# Side-chain substitutions at a nanobody interface with an allophanate hydrolase domain protein

Target sequence: MTRIFFNGQAMVGGPFHASVADALIGPVTTAPGYRFFSIRDVCPGLLPDPSVSTAIEGELYDITLDHLRDVILPGEPAELELGVIKLADGTACLSMLLARGELDRGVHQEITTYGGWRPYLATLGRTA

Starting nanobody (VHH) sequence: EVQLVESGGGLVQAGGSLRLSCVASGIPSLSPRMAWYRQPPGNERDWVATIIRKHPYYADSVKGRFTVSRDNAKNTLYLQMNSLEPEDTATYYCWDNKRFIWGQGTLVTVSS

Co-folded model of the target and the binder:
Amino acid sequence: MTRIFFNGQAMVGGPFHASVADALIGPVTTAPGYRFFSIRDVCPGLLPDPSVSTAIEGELYDITLDHLRDVILPGEPAELELGVIKLADGTACLSMLLARGELDRGVHQEITTYGGWRPYLATLGRTA
Amino acid sequence: EVQLVESGGGLVQAGGSLRLSCVASGIPSLSPRMAWYRQPPGNERDWVATIIRKHPYYADSVKGRFTVSRDNAKNTLYLQMNSLEPEDTATYYCWDNKRFIWGQGTLVTVSS
Repeated sequence: MTRIFFNGQAMVGGPFHASVADALIGPVTTAPGYRFFSIRDVCPGLLPDPSVSTAIEGELYDITLDHLRDVILPGEPAELELGVIKLADGTACLSMLLARGELDRGVHQEITTYGGWRPYLATLGRTA
Repeated sequence: EVQLVESGGGLVQAGGSLRLSCVASGIPSLSPRMAWYRQPPGNERDWVATIIRKHPYYADSVKGRFTVSRDNAKNTLYLQMNSLEPEDTATYYCWDNKRFIWGQGTLVTVSS
């Protein structure tokens, strides 16, 4: 088993949640030092940045590496890559991150100030 | 140009069945993660089912009644809908999650 942080489509109420629902531990927040981006308003991208003090809301899950390989990673967009983050309690876990070079493309809207995907979607009149 | 085209919608009596198809063109294969959504009249688009490779997942409201499947040789995603209820009335859309594209939709109407 390994821990993974989800902050978008896989969260409770989201279109991918059913694939991980049995693995849910609960709501969590990243440590300070993370920025948050919208990728075509379909999914978010999390970016570590030690120069900021912002933290991003999400959910913690306990999954197998087989499930990660066979269910989570297939079909992830090229804009995201698997990495490691720190949670507010100081522990480390897996997370999908905004891929290297994506920030430099300048095409993703920064949504850090909303603090999470659900607050951002509410501004679009959406629930998921 | 990549396109998703849904078909198989129509009018059906409550308790009946329909099979929807979504044919992808302009790509060599369906994405590993494909989904069905539906939009009831006057409402938001709701998630129905997702298939990741061969692993299907369903919304609670359709679990046990609907079956999502795929035929990669035909670039086609299917939704078998059984035991239809009037609440299943909606326009049904195919979604390619990796490419971020929607189909044009097919209308399903379930009468009492």

The target was an allophanate hydrolase C-terminal domain-containing protein from Actinomycetota. Every structure and binding effect described here was computed rather than measured. Residues are numbered sequentially along each chain, not by an antibody scheme.

The site on the target comprised a loop carrying Gln9, Pro15 and Phe16, helical residues Ala18 and Ser19, a helix and loop running from His67 to Glu79, and a patch from Ile39 to Cys43. The binder met it with all three complementarity-determining regions (CDRs) and framework residue Trp47. Each step was made on the best design so far.

## Polar contacts around target Gln9 and Glu76

Step 1 made the substitution Asn97Asp in CDR3, where the asparagine had formed a hydrogen bond with target Gln9. Here the substitution sharply lowered predicted binding, and it was dropped. The variant could not be placed reliably on the target, so its contacts were unknown. Aspartate has nearly the shape of asparagine, which suggested that the added charge or the loss of a hydrogen-bond donor was responsible.

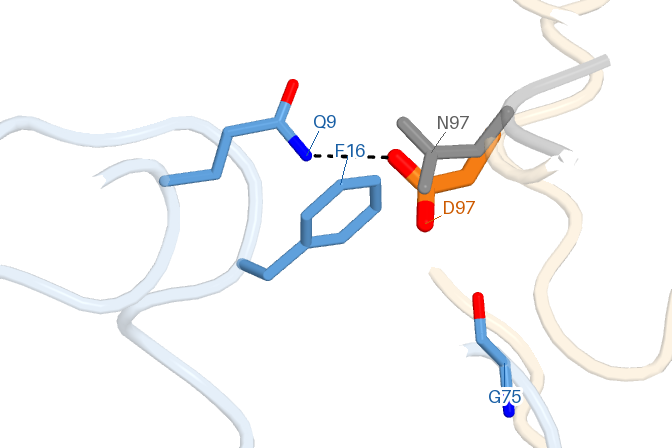
Binder Asn97Asp, with the old side chain in gray, the new one in orange, and target Gln9, Phe16 and Gly75 in blue. These views use one predicted model apiece and draw its polar contacts as dashes; only those that persist from model to model count as bonds in the text.

Step 2 combined Arg33Lys in CDR1 with Asn97Ser. Binder Arg33 had rested on target Phe16, hydrogen-bonded to the backbone of Ile72 and formed a salt bridge with Glu76, while binder Asn97 had engaged target Gln9. Against the target, this form was predicted to perform far worse than the starting design and was set aside. No dependable complex emerged. Both replacements are shorter and may have fallen short of their polar partners, but their effects could not be separated.

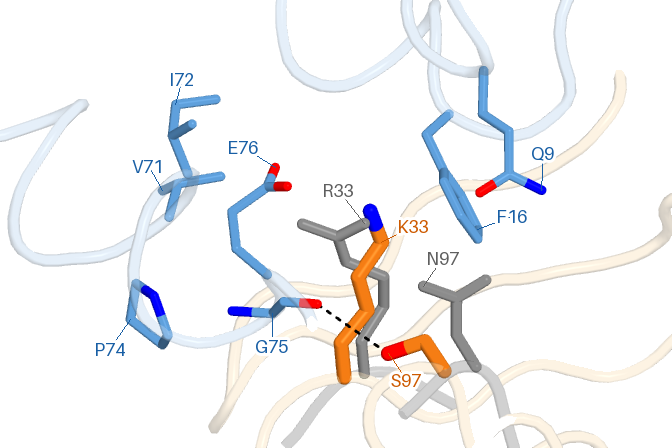
Binder Arg33Lys and Asn97Ser with target Gln9, Phe16, Ile72 and Glu76.

Step 3 paired Arg33Asn with Ile52Val in CDR2, replacing the same arginine and an isoleucine that had lain against target Phe16 and Val71. For predicted binding, the pair was strongly detrimental, and the starting design stood. The binding geometry was left uncertain. Asparagine cannot form a salt bridge and valine offers less nonpolar surface than isoleucine, so this step alone could not assign the loss to either.

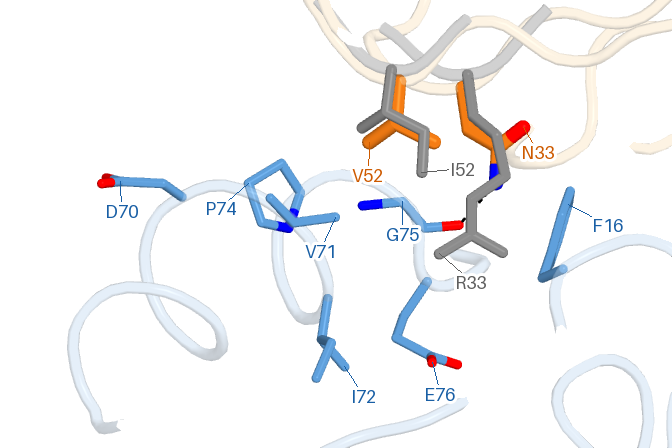
Binder Arg33Asn and Ile52Val near target Phe16, Val71, Ile72 and Glu76.

## CDR2 beside target Ala18

Step 4 introduced Tyr57Phe in CDR2, where the tyrosine had contacted target Ala18, Ser19 and Val71. With this variant, computed affinity decreased relative to the starting design, which was retained. The model gave no trustworthy placement. Only a hydroxyl had been removed, and no hydrogen bond to the target had been attributed to it, so the contacts did not explain the loss.

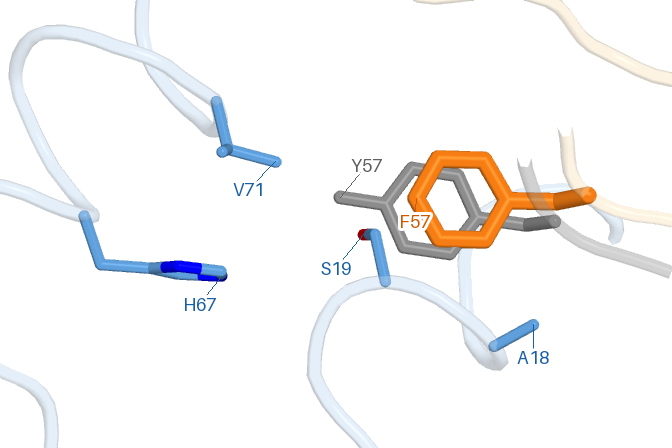
Binder Tyr57Phe beside target Ala18, Ser19, His67 and Val71.

Step 5 made Tyr57Gly, removing the whole side chain from the same three target residues. Here the substitution raised predicted binding, and the variant became the best design so far. Gly57 only grazed target Ala18, and contacts shifted elsewhere. In the binder framework, Glu44 reached target Arg126, and Trp47 exchanged target Ala18 for Gly14 and Ala128. Binder Pro32 lost target Gly75, and binder Ile52 lost target Val71. Removing the ring, or freeing the backbone, may have let the nanobody settle more favorably.

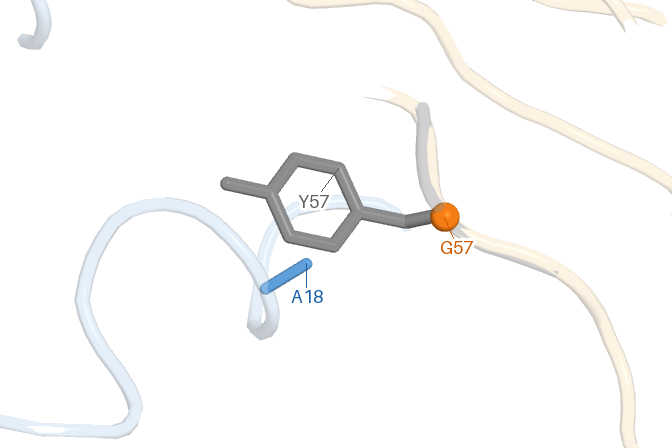
Binder Tyr57Gly near target Ala18, with the earlier binder laid onto the new pose.

## CDR3 at target Val42 and the CDR2 flank

Step 6 added Arg33Tyr and Phe100Tyr to the Gly57 design. In that design, Arg33 had its earlier partners and also touched target Gly75. Phe100 in CDR3 sat against target Ile39, Arg40, Val42, Cys43 and Pro77, with a backbone hydrogen bond to Arg40. The double-tyrosine form performed far worse in the prediction than the best design so far and was discarded. It had no well-defined position on the target. A salt bridge and a largely nonpolar contact had been altered together, and either could have mattered.

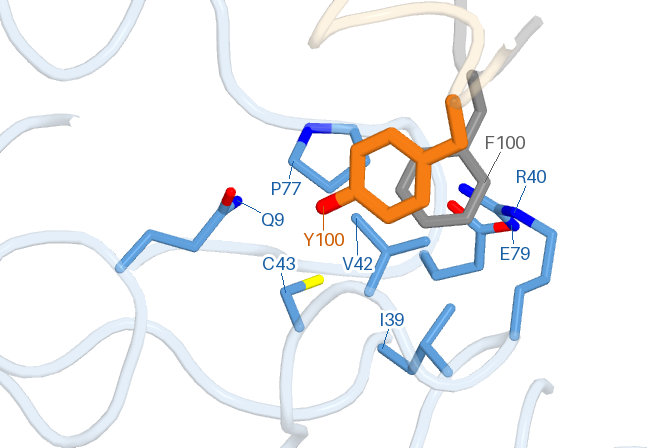
Binder Phe100Tyr, one of the two substitutions, with target Ile39, Arg40, Val42, Cys43 and Pro77.

Step 7 made Phe100Tyr alone, adding a hydroxyl to the ring that had lain against target Ile39, Val42 and Pro77. For modelled binding, this was severely detrimental, and Phe100 stayed. Again no reliable complex was obtained. The hydroxyl was thus enough to cause a large loss, perhaps because the patch had neither room nor a polar partner for it.

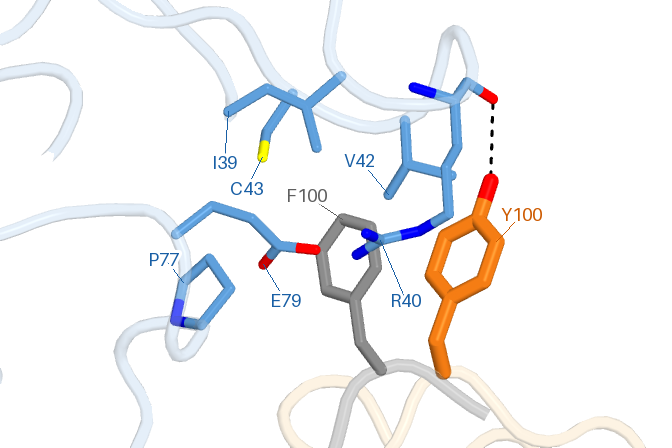
Binder Phe100Tyr among target Ile39, Arg40, Val42, Cys43, Pro77 and Glu79.

Step 8 made Gly57Asp in CDR2, where the glycine had only brushed target Ala18. The variant's predicted affinity fell far below that of the best design so far, and Gly57 was kept. Its contacts could not be established. A carboxylate may have been costly to shield from water beside the target's alanine. Since glycine also outperformed tyrosine, which outperformed phenylalanine, small size or backbone freedom probably mattered here.

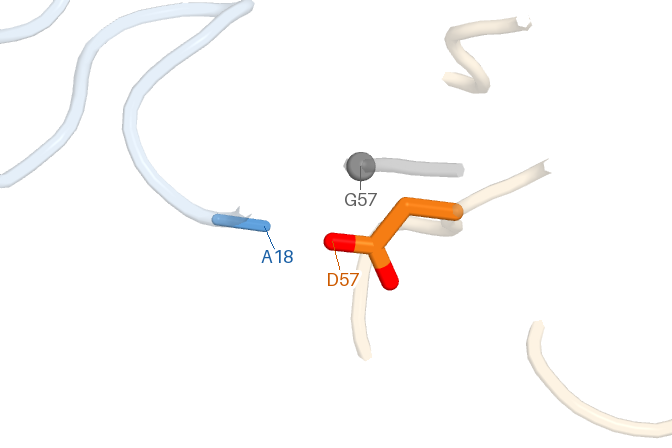
Binder Gly57Asp next to target Ala18.

Step 9 introduced Phe100Trp, enlarging the ring that had contacted the target patch around Val42 and Pro77. Here the substitution greatly lowered computed binding and was not kept. The variant's placement was too uncertain to interpret. Aromatic character alone was evidently insufficient, and the indole may have been too large for the space.

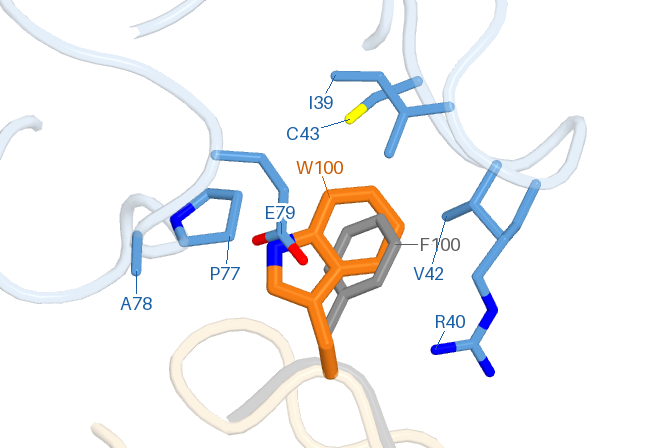
Binder Phe100Trp, laid onto the earlier design's pose, with target Ile39, Arg40, Val42, Pro77 and Ala78.

Step 10 made Phe100Val, putting a small branched side chain in place of the ring at that same patch. Against the target, this form was predicted to perform far worse than the best design so far, and it too was dropped. No convincing arrangement was found. Valine probably could not span the surface between target Ile39 and Pro77. Together, the three replacements suggested a close match to the size and nonpolar character of phenylalanine.

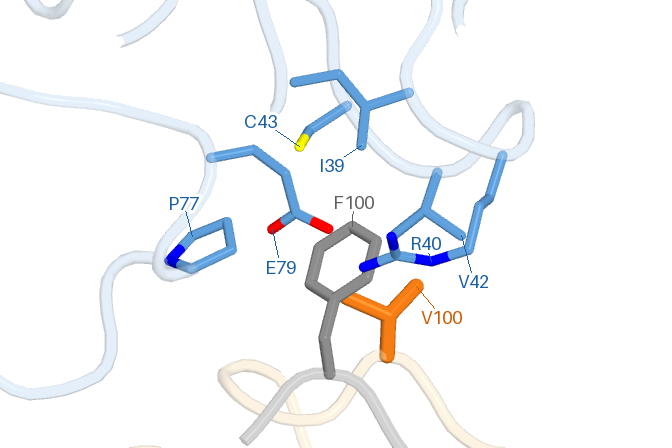
Binder Phe100Val facing target Ile39, Arg40, Val42, Cys43 and Pro77.

## CDR1 and CDR2 around target Phe16

Step 11 made Arg33Ala, truncating the side chain that had touched target Phe16 and Gly75 and bonded to Glu76 and the Ile72 backbone. For predicted binding, the substitution was detrimental, and Arg33 was retained. Ala33 still touched target Phe16 and Gly75, but both polar interactions were gone, which likely explained the decline. Binder Ile52 and Arg53 gained contacts with target Val71 and Pro74, respectively, while binder Glu44, Trp47 and Lys98 lost theirs with target Arg126, Ala128 and Gly75.

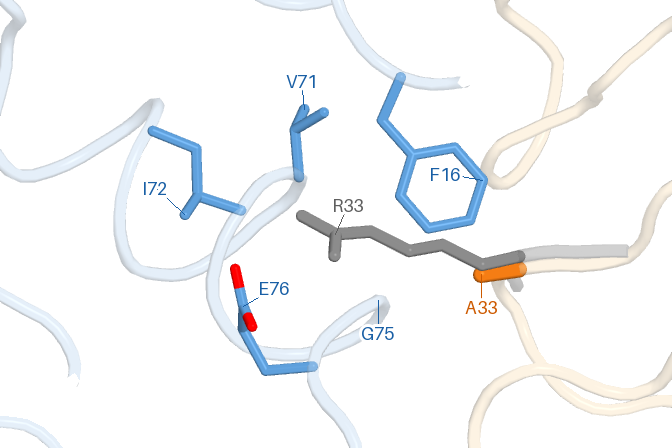
Binder Arg33Ala with target Phe16, Val71, Ile72, Gly75 and Glu76.

Step 12 combined Pro32Asn in CDR1 with Thr50Asp in CDR2. The proline had leaned on target Pro74, and the threonine had contacted target Pro15 and Phe16 and hydrogen-bonded to the Pro15 backbone. In this variant, expected affinity decreased steeply relative to the best design so far, and neither change was kept. The complex could not be modelled with confidence. Aspartate ordinarily cannot donate a hydrogen bond to a backbone carbonyl, and losing proline may have loosened CDR1, but neither effect was isolated.

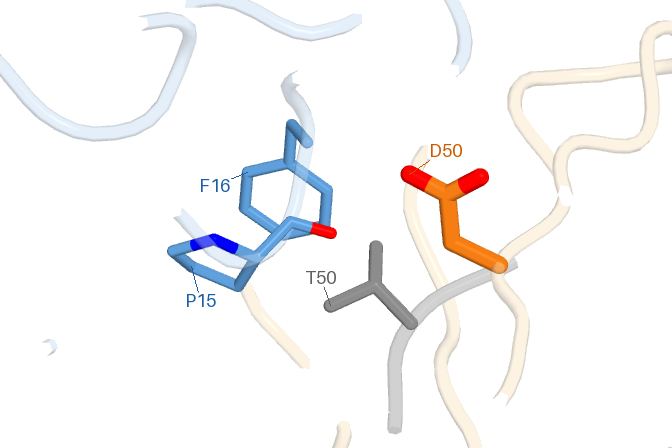
Binder Thr50Asp, one of the two substitutions, beside target Pro15 and Phe16.

Step 13 made Ile52Val alone, at a CDR2 residue that by then touched only target Phe16. Here the substitution raised modelled binding, and it was carried forward with Gly57. Val52 contacted target Ser19 as well as Phe16. Binder Pro32, Arg33 and Arg53 gained packing against target Gly75, Glu76 and Val71, respectively, while the framework contacts acquired in step 5 disappeared. The change may have seated CDR1 and CDR2 more closely. It also pointed to Arg33Asn as the liability in step 3, although that variant had still carried Tyr57.

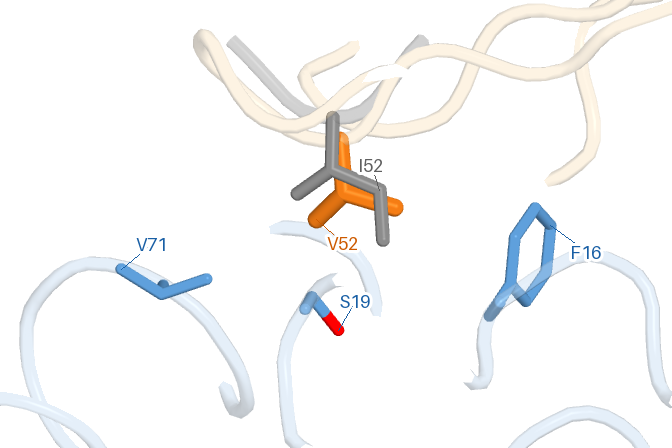
Binder Ile52Val with target Phe16, Ser19 and Val71.

Step 14 introduced Arg33Leu. The arginine had lain against target Phe16, Gly75 and Glu76, with its salt bridge and its hydrogen bond to target Ile72 intact. The leucine form was computed to perform far worse than the best design so far and was rejected. Leu33 kept target Phe16 and Gly75 but made neither polar interaction. Binder Pro32 lost target Gly75, and binder Arg53 lost target Val71 and Pro74. Renewed framework contacts and a hydrogen bond from binder Asn97 to the target Gly75 backbone did not compensate. As with alanine, nonpolar contact apparently could not replace the guanidinium group.

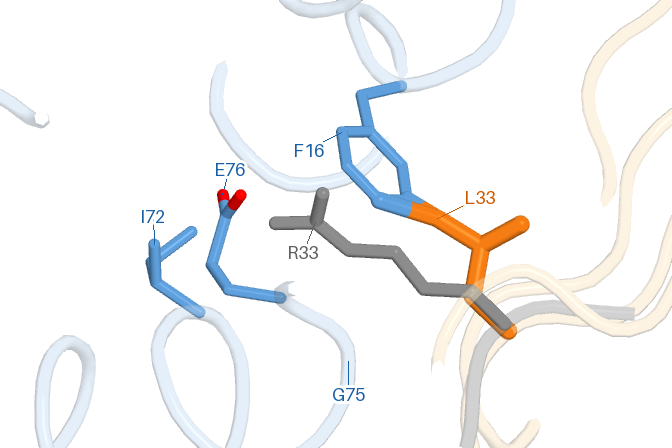
Binder Arg33Leu near target Phe16, Ile72, Gly75 and Glu76.

Step 15 combined Val52Leu and His55Tyr in CDR2. The valine had touched target Phe16 and Ser19, and the histidine only Ser19. For predicted binding, the pair was strongly beneficial, and the variant became the best design so far. Leu52 kept the valine's partners and reached target Val71, while Tyr55 spread across target Ala18, Ser19, His67 and Val71. Binder Arg33 gained a hydrogen bond to target Gln9 and retained its salt bridge, though not its packing, with Glu76. Binder Lys98 shifted from target Gly75 to Glu76. Fuller coverage of the target's helical surface likely explained the gain, but neither substitution could be credited alone.

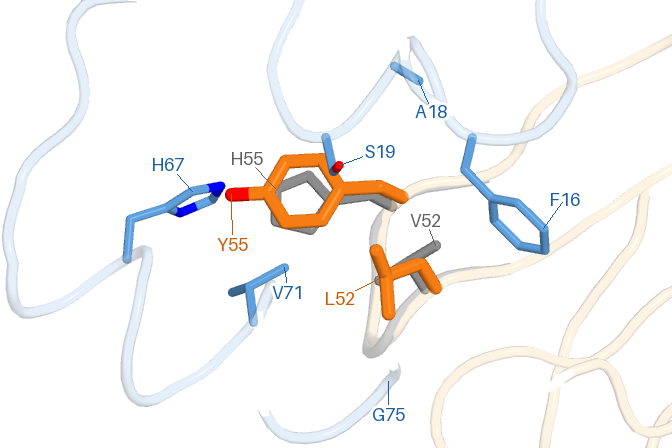
Binder Val52Leu and His55Tyr with target Phe16, Ala18, Ser19, His67 and Val71.

Step 16 made Arg33Tyr alone, replacing the arginine that had bonded to target Gln9 and Glu76 and touched Phe16 and Gly75. The variant's predicted affinity was far lower than that of the best design so far, so Arg33 remained. No reliable binding geometry resulted. A rigid, neutral ring presumably could not reproduce the charge and hydrogen bonding of arginine.

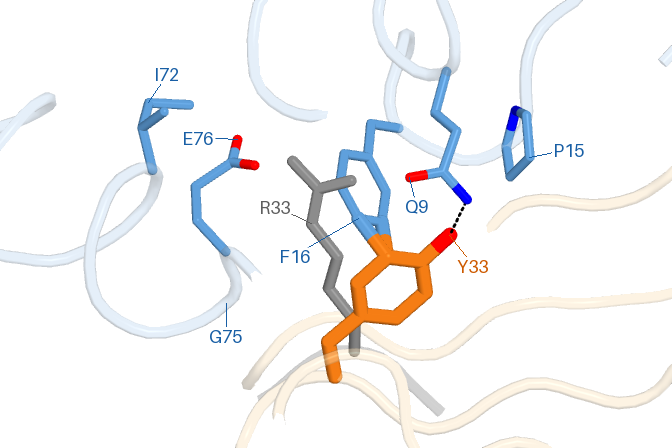
Binder Arg33Tyr among target Gln9, Phe16, Ile72, Gly75 and Glu76.

## The interface as a whole

The best design overall came from step 15. It differed from the start by Ile52Leu, His55Tyr and Tyr57Gly, was predicted to bind far better, and had a confidently modelled interface.

Final sequence: EVQLVESGGGLVQAGGSLRLSCVASGIPSLSPRMAWYRQPPGNERDWVATILRKYPGYADSVKGRFTVSRDNAKNTLYLQMNSLEPEDTATYYCWDNKRFIWGQGTLVTVSS

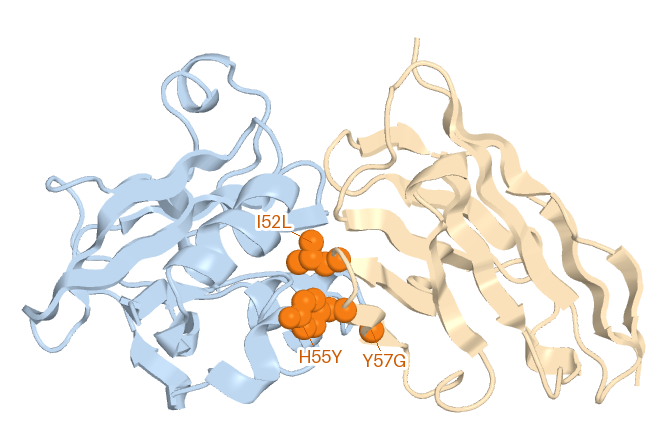
The whole final complex, with the target in pale blue, the binder in pale orange, and side chains that differ from the start as orange spheres.

The predictions favored a binder with two anchors: arginine at position 33, lying on target Phe16 and pairing with Glu76, and phenylalanine at position 100, against target Ile39, Arg40, Val42 and Pro77. They preferred neutral asparagine to aspartate at binder position 97, opposite target Gln9. In CDR2, they favored Leu52 and Tyr55 together over target Ser19 and Val71, with glycine at position 57. Binder Pro32 and Thr50 also remained in contact, at target Pro74 and Pro15, though they were varied only as a pair.

The predictions disfavored uncharged replacements for binder Arg33, the larger, smaller and more polar replacements tried for Phe100, and aromatic or acidic side chains at position 57. Every variant that introduced an aspartate had far weaker predicted binding, although at position 50 the aspartate was never tested alone.